The starting design is an antibody Fv that sits against a helical stretch of a DUF5659 domain-containing protein from the Microgenomates group. The heavy chain (HC) makes most of the contact, and the light chain (LC) adds a little.

Target sequence: MTRLNEYRTKDIYLASFISLSGKLLRLERESDFYWFVFENKIMCEEIVSNYWQGESKVEARAFVNAIKGLKTRVFSGDN

Starting design: VH: EVQLVESGGGVVQPGRSLRLSCAASGFTFSRKAMHWVRQAPGKGPEWVAVISSEGDYKHSADSVKGRFTISRDNSFNTLYLQMNSLGPEDTAVYYCARLHVRIFPGTVSRFFSFWGQGTLVTVSS VL: QSVLTQPPSVSGAPGQRVTISCTGSSSNTGDGISIHWYQQLPGRAPKLLIFDNDVRVSGVPDRFSGSKSGTSASLAITGLQTEDEAYYYCQSYDNSLRIWVFGGGTKVTVL

A model of the two together, with the target as the first chain:
Amino acid sequence: MTRLNEYRTKDIYLASFISLSGKLLRLERESDFYWFVFENKIMCEEIVSNYWQGESKVEARAFVNAIKGLKTRVFSGDN
Amino acid sequence: EVQLVESGGGVVQPGRSLRLSCAASGFTFSRKAMHWVRQAPGKGPEWVAVISSEGDYKHSADSVKGRFTISRDNSFNTLYLQMNSLGPEDTAVYYCARLHVRIFPGTVSRFFSFWGQGTLVTVSS
Amino acid sequence: QSVLTQPPSVSGAPGQRVTISCTGSSSNTGDGISIHWYQQLPGRAPKLLIFDNDVRVSGVPDRFSGSKSGTSASLAITGLQTEDEAYYYCQSYDNSLRIWVFGGGTKVTVL
Repeated sequence: MTRLNEYRTKDIYLASFISLSGKLLRLERESDFYWFVFENKIMCEEIVSNYWQGESKVEARAFVNAIKGLKTRVFSGDN
Repeated sequence: EVQLVESGGGVVQPGRSLRLSCAASGFTFSRKAMHWVRQAPGKGPEWVAVISSEGDYKHSADSVKGRFTISRDNSFNTLYLQMNSLGPEDTAVYYCARLHVRIFPGTVSRFFSFWGQGTLVTVSS
Repeated sequence: QSVLTQPPSVSGAPGQRVTISCTGSSSNTGDGISIHWYQQLPGRAPKLLIFDNDVRVSGVPDRFSGSKSGTSASLAITGLQTEDEAYYYCQSYDNSLRIWVFGGGTKVTVL
């Protein structure tokens, strides 16, 4: 897959939400934040649209665990 | 309410070019991927192309690859389809469409919840 | 040629039941892949009728139902009415080709 078919965000809560059904490829470090980079641009855009419209439902414990997992990766710097 | 209005269809000779437009309203156009779907007379629909919300990713069907270019102008809420090297096989009603995605554990559902009324393109000698 | 296979036509008298099949492959109709159905009246754009195999769009009568088994899906219309005369198309996403695919359509005729 080319980088053109990738979705990225610096919002860890949105990234955690996407990770429940999308494939996280990597973290890209910037000077003061990380990009969370996902496969499949079109699918991720639709996931994100549903998220902001308030039309999404997820299992609450899975979402909390996804947040904790990504925070650990950012804190550790070892993605 | 969501509205999609196509325009730019007409009768053209083989080998010529045509550009279609789709005016969108009733939703935040700049946050949605957009699609073109066509339907030849007497046949089922055929997906043609998709463009991401910011226009930085495009994908098209093999039947039109290299000849058709999807584009958008988010300042004017307008989707475009540039059609080059048209042949008789491109004769169809062209619809712009918006995909809806539903997500469940292990399942992704993708269907077209909104369609315009279409614009007819006829390629004839 | 359509990736999803539908019969070209079916017919029934008012009040009867008709079914429309939609057959594909593992990459477009297999496990975990949803089939969606559209109704198209003459001169109109397709309109979503059933999504996710068996969920009716709000306002669609209960006489329309969908099902899926293996690589085949079915749309059933019970209590057939004259206004049901239309073309019906199935649709899915092909995971191998990474494109949206449709059936060739089935004309429902009310006798």

Numbering is sequential along each chain, and residues without an HC or LC label belong to the target. CDR-H1 and CDR-H2 surround Ile42 and meet the charges around it: HC Asp56 pairs with Lys41, HC Lys32 pairs with Glu46, and HC Ser53 hydrogen-bonds to Glu45. CDR-H3 covers the nonpolar Met43 and Ile47. Every structure and outcome here reflects how a prediction model sees the interface, and none is a laboratory measurement.

## Variant 1: HC 110

With leucine in place of HC Arg110, the design is expected to be a stronger binder. This CDR-H3 arginine only grazes Asn40 and Met43, whereas leucine packs against Met43, and a nonpolar side chain is probably the better neighbour for methionine. Elsewhere, HC Val101 reaches Ile47, HC Ile103 reaches Phe17 and HC Ala33 gains a backbone hydrogen bond to Glu46, though HC Ser52 leaves Lys41. The leucine is carried forward.

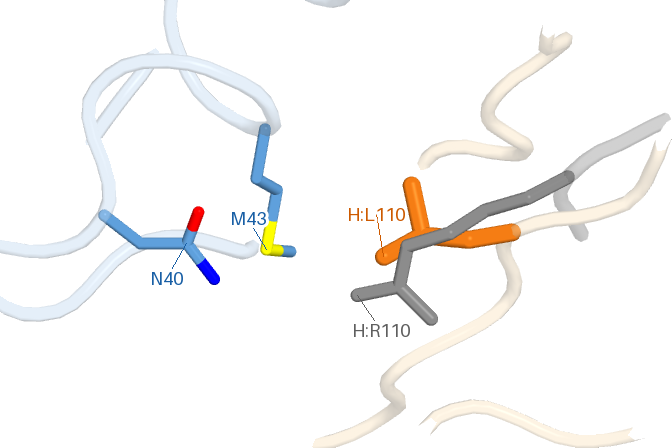
Leucine in place of HC Arg110 near Asn40 and Met43, with the old side chain gray, the new one orange and target residues blue. Dashes in these pictures mark polar contacts in a single prediction; the description keeps to bonds found in a majority of the models.

## Variant 2: HC 35 and LC 93

Phenylalanine in place of HC His35, with threonine in place of LC Tyr93, performs about the same in silico as the best design so far. Either ring at HC 35 just brushes Ile42. In CDR-L3, the shorter threonine loses tyrosine's hydrogen bond to Asn40, which suggests that this bond is dispensable or is offset elsewhere. Neither substitution is kept.

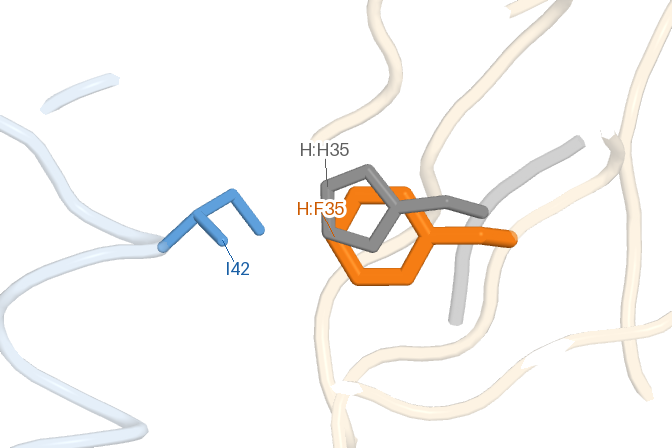
Phenylalanine in place of HC His35, beside Ile42.

## Variant 3: HC 104 and 107

Putting tyrosine in place of HC Phe104 and aspartate in place of HC Thr107 leaves predicted binding much as it was. Both lie in CDR-H3 near Ser21: HC 104 retains its backbone hydrogen bond there, and the aspartate adds another. HC Val108 gains packing against Met43 and Ile47, but hydrogen bonds to Asn40, Glu46 and Asn50 disappear elsewhere. The exchange appears even, and the pair is set aside.

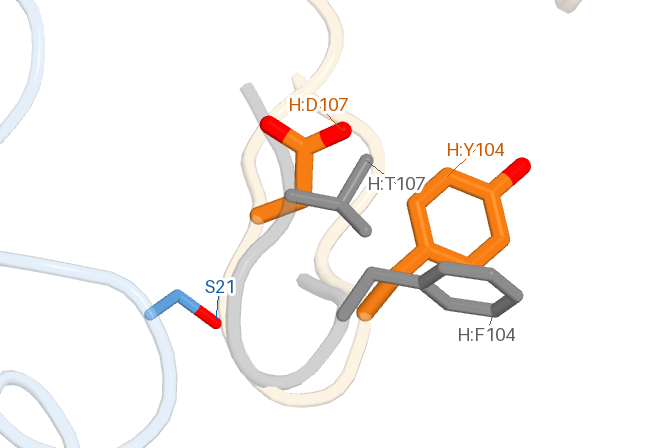
Tyrosine in place of HC Phe104 and aspartate in place of HC Thr107, with Ser21.

## Variant 4: HC 32 and 107

Tyrosine in place of HC Lys32 and glycine in place of HC Thr107 together come out level in silico. The CDR-H1 tyrosine gives up the salt bridge to Glu46, but it lies against Ser49 and hydrogen-bonds to Gln53, perhaps in compensation. Glycine makes a backbone bond to Ser21 just as aspartate does, so that bond seems to need no particular side chain. The best design so far is unchanged.

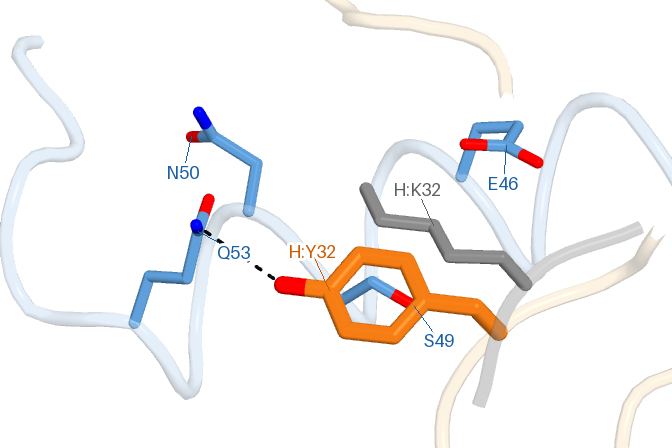
Tyrosine in place of HC Lys32, with Glu46, Ser49, Asn50 and Gln53.

## Variant 5: HC 99 and LC 98

A variant with isoleucine in place of HC Leu99 and glutamine in place of LC Arg98 outperforms the best design so far in silico. In CDR-H3, isoleucine rests against Glu46 as leucine does. In CDR-L3, arginine's salt bridge to Glu39 gives way to a hydrogen bond with Asn5 and packing against Asn40. A neutral amide, able to donate and accept hydrogen bonds, may suit these asparagines, although the isoleucine's shape could also contribute. Both are carried forward.

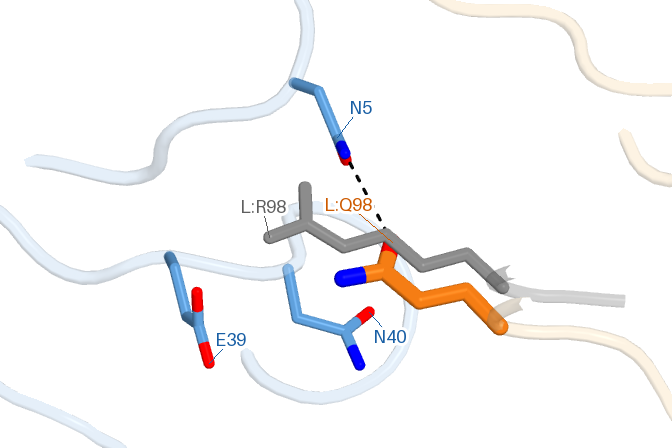
Glutamine in place of LC Arg98, with Asn5, Glu39 and Asn40.

## Variant 6: HC 31

Asparagine in place of HC Arg31 makes no appreciable difference to expected binding. Both residues only skim Ser49, so the long, charged side chain apparently does little at this CDR-H1 position. Arginine stays.

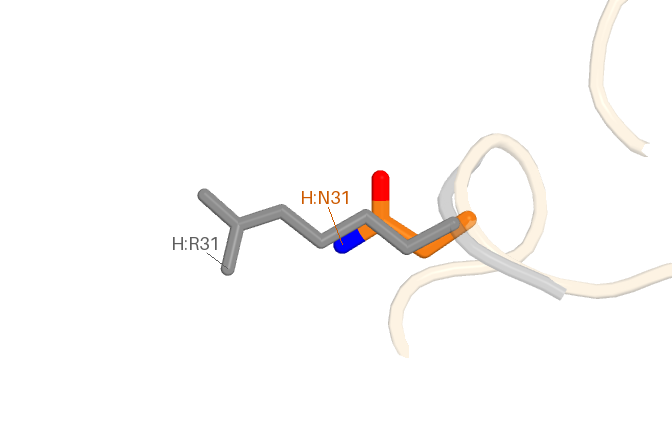
Asparagine in place of HC Arg31, with no target residue near enough to draw.

## Variant 7: HC 104

On its own, tyrosine in place of HC Phe104 roughly matches the best design so far in silico. The backbone hydrogen bond to Ser21 persists and the added hydroxyl finds no new partner, while HC Lys32 loses its bond to Ser49. Either aromatic ring seems to serve, and phenylalanine remains.

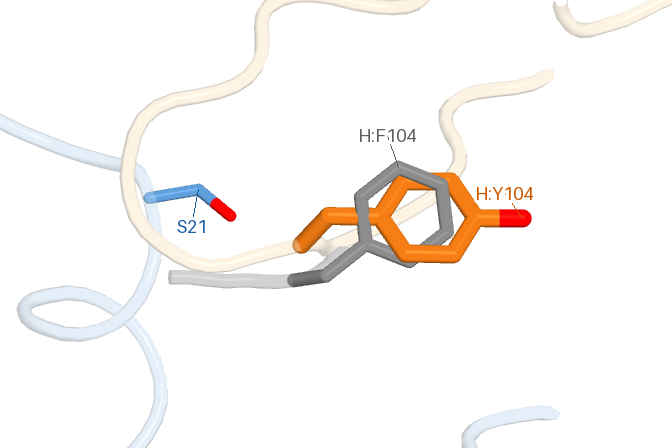
Tyrosine in place of HC Phe104, beside Ser21.

## Variant 8: HC 33 and 50

With tyrosine in place of HC Ala33 and isoleucine in place of HC Val50, the design is expected to be a weaker binder. The original small residues, in CDR-H1 and CDR-H2, both fit against Ile42. Their replacements leave it as the pose shifts: tyrosine hydrogen-bonds to Glu45 and lies along Glu45 and Ser49, and isoleucine meets Glu46.

Although HC His35 now bonds to Glu46 and HC Lys32 to Gln53, the lysine loses its salt bridge and HC Ser53 loses its backbone bond to Glu45. There is probably too little room around Ile42 for the combined bulk. Both substitutions are dropped.

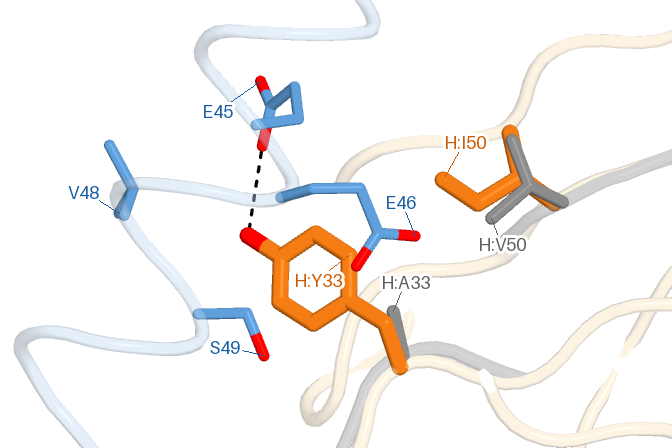
Tyrosine in place of HC Ala33 and isoleucine in place of HC Val50, with Glu45, Glu46, Val48 and Ser49, the old binder overlaid on the new pose.

## Variant 9: HC 56

Tyrosine in place of HC Asp56 underperforms in silico. The CDR-H2 aspartate forms a salt bridge with Lys41, despite lying near the like-charged Glu45, whereas tyrosine makes only glancing contact with Leu4. HC Glu54 takes over the pairing with Lys41, and the proximity to Glu45 with it, but apparently does not make up the loss. Aspartate is retained.

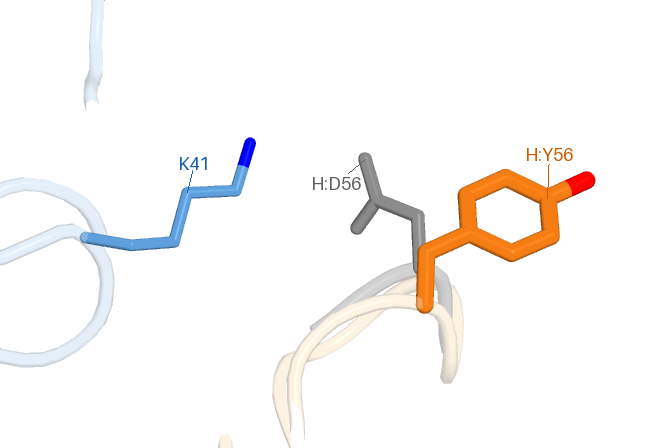
Tyrosine in place of HC Asp56, beside Lys41.

## Variant 10: HC 57 and 99

Asparagine in place of HC Tyr57, combined with valine in place of HC Ile99, is expected to give a far weaker binder. The CDR-H2 tyrosine spreads across Leu4, Asn5, Lys41 and Ile42, and the isoleucine leans on Glu46. The variant cannot be placed reliably on the target, so its contacts are unknown. Losing the broad aromatic surface is a plausible cause, but shortening HC 99 may matter too. Neither change is kept.

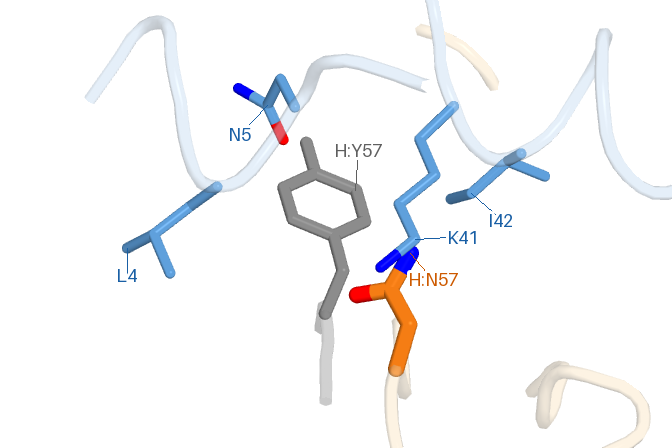
Asparagine in place of HC Tyr57, with Leu4, Asn5, Lys41 and Ile42.

## Variant 11: HC 32 and 33

Arginine in place of HC Lys32 and serine in place of HC Ala33 together outperform the best design so far in silico. Arginine preserves the Glu46 salt bridge, lies against Ser49 where lysine hydrogen-bonded, and adds hydrogen bonds to Asn50 and Gln53. Serine keeps alanine's packing against Ile42 and its backbone bond to Glu46, and adds a side-chain bond to that glutamate. HC Arg31 also gains a backbone bond to Ser49.

The broad guanidinium and the small hydroxyl seem to extend the polar network along the helix without crowding it. Their shares cannot be separated, and both are carried forward.

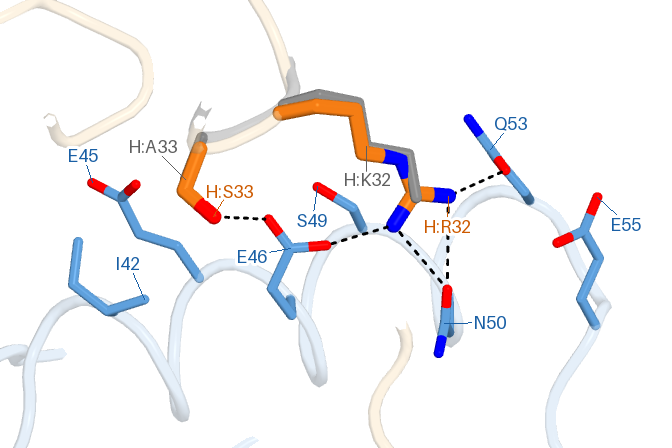
Arginine in place of HC Lys32 and serine in place of HC Ala33, with Ile42, Glu45, Glu46, Ser49, Asn50, Gln53 and Glu55.

## Variant 12: HC 31 and LC 28

Predicted binding holds steady with asparagine in place of HC Arg31 and aspartate in place of LC Asn28. The backbone bond from HC 31 to Ser49 survives the change of side chain, and LC 28, in CDR-L1, has no consistent target contact in either form. The pair is not adopted.

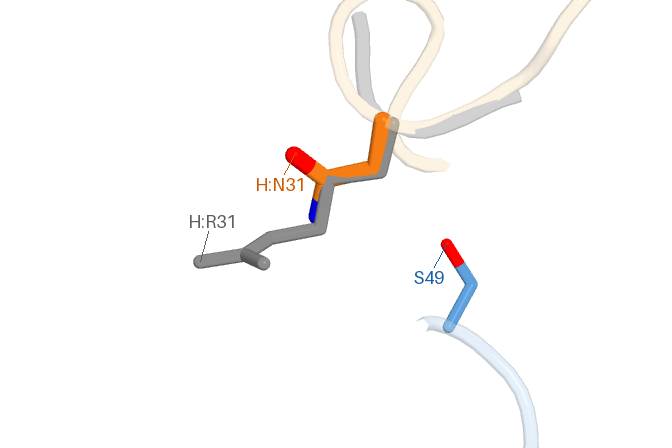
Asparagine in place of HC Arg31, beside Ser49.

## Variant 13: HC 100 and 113

Glutamine in place of HC His100, with alanine in place of HC Ser113, is expected to bind about equally well. Only histidine's faint touch on Asn50 is lost, and HC 113 stays clear of the target. These CDR-H3 side chains appear to contribute little directly, and the originals remain.

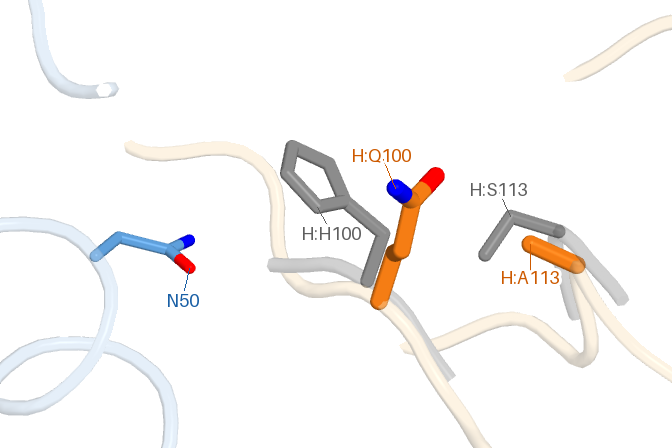
Glutamine in place of HC His100 and alanine in place of HC Ser113, with Asn50.

## Variant 14: HC 101

Proline in place of HC Val101 underperforms by a wide margin in silico. Both residues pack against Glu46 and Ile47, so the contacts do not explain the drop. Proline restricts the backbone and removes its amide hydrogen, which might strain CDR-H3. Valine stays.

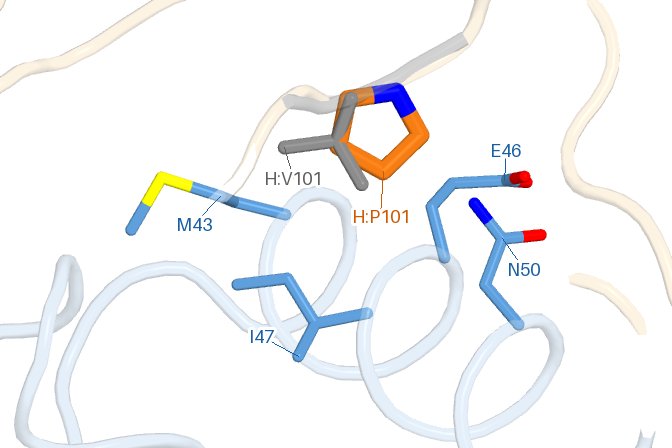
Proline in place of HC Val101, with Met43, Glu46, Ile47 and Asn50.

## Variant 15: HC 52 and 102

The design with proline in place of HC Ser52 and glutamate in place of HC Arg102 is expected to be a much weaker binder. In CDR-H2, serine's contact with Lys41 becomes a proline contact with Glu45, while in CDR-H3 a slight touch on Ser21 vanishes. The pose shifts, and despite new packing against Gln53, HC Arg32 loses both its Glu46 salt bridge and its Asn50 bond. Proline may reshape its loop, or the charge reversal may be unfavorable near an acidic helix. Both are discarded.

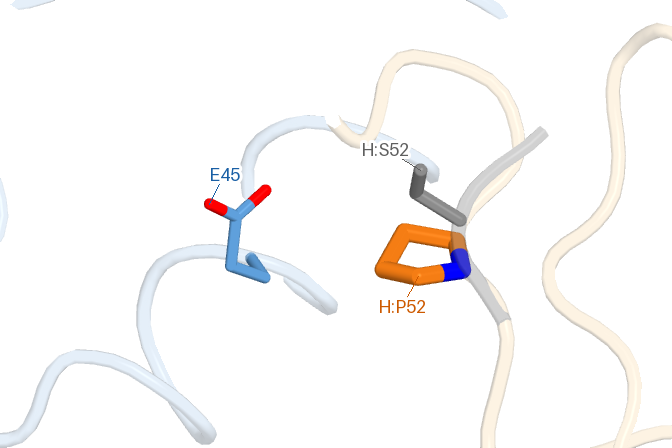
Proline in place of HC Ser52 beside Glu45, the old binder overlaid on the new pose.

## Variant 16: HC 56 and 99

Isoleucine in place of HC Asp56, with tyrosine in place of HC Ile99, underperforms severely in silico. No trustworthy binding arrangement emerges, leaving only the old contacts to reason from. Isoleucine cannot form aspartate's salt bridge to Lys41, and tyrosine may be too large for the space beside Glu46. Either could be responsible, and neither is kept.

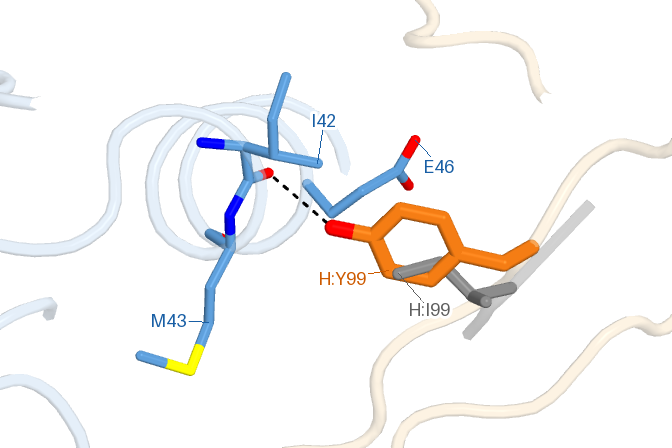
Tyrosine in place of HC Ile99, with Ile42, Met43 and Glu46.

## Variant 17: HC 105

Glycine in place of HC Pro105 leaves expected binding essentially unchanged. The CDR-H3 proline's light contacts with Leu20 and Ala62 disappear, as do hydrogen bonds from CDR-H1 to Ser49, Asn50 and Gln53, while HC Val108 gains packing against Met43. The rigid ring seems inessential, but glycine offers no advantage and is not adopted.

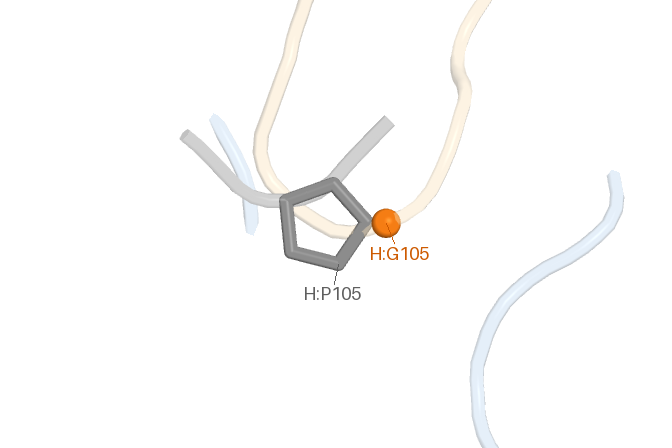
Glycine in place of HC Pro105, the old binder overlaid on the new pose, with no target residue near enough to draw.

## The final design

The best design overall is variant 11, which is expected to be a far stronger binder than the start and has a confidently predicted interface. Its accumulated substitutions give it HC Arg32, HC Ser33, HC Ile99, HC Leu110 and LC Gln98.

Final design: VH: EVQLVESGGGVVQPGRSLRLSCAASGFTFSRRSMHWVRQAPGKGPEWVAVISSEGDYKHSADSVKGRFTISRDNSFNTLYLQMNSLGPEDTAVYYCARIHVRIFPGTVSLFFSFWGQGTLVTVSS VL: QSVLTQPPSVSGAPGQRVTISCTGSSSNTGDGISIHWYQQLPGRAPKLLIFDNDVRVSGVPDRFSGSKSGTSASLAITGLQTEDEAYYYCQSYDNSLQIWVFGGGTKVTVL

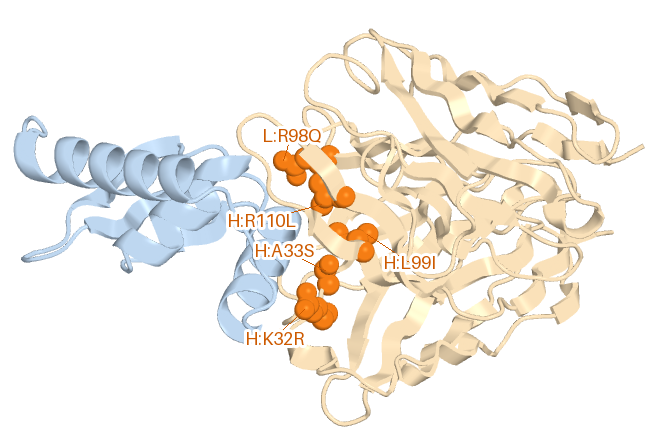
The final complex, with the target pale blue, the binder pale orange and side chains that differ from the start as orange spheres.

## What this target wants

The predictions favor a binder that meets the helix's polar residues with complementary partners. At HC 32 and HC 33, that means arginine together with a small serine, both engaging Glu46, with the arginine reaching on to Asn50 and Gln53. An aspartate at HC 56 is favored opposite Lys41, beside a broad aromatic at HC 57 that covers Lys41 and Ile42.

For the nonpolar patch, they favor leucine over arginine at HC 110 against Met43, the only gain traced to a single substitution. HC Val101 and HC Ile103 extend that packing over Ile47, and the isoleucine also reaches Phe17, Leu20 and Val58. A medium aliphatic side chain at HC 99 and a neutral amide at LC 98, facing Asn5 and Asn40, do well together.

The predictions disfavor proline at HC 101 and tyrosine at HC 56. On the less specific evidence of paired changes, they also argue against enlarging HC 33 and HC 50, shrinking HC 57 and HC 99, combining a nonpolar HC 56 with a bulky HC 99, or combining proline at HC 52 with glutamate at HC 102. Lightly engaged or backbone-bonded positions, such as HC 31, 100, 104, 105 and 107, tolerate the substitutions tried but show no predicted gain from them.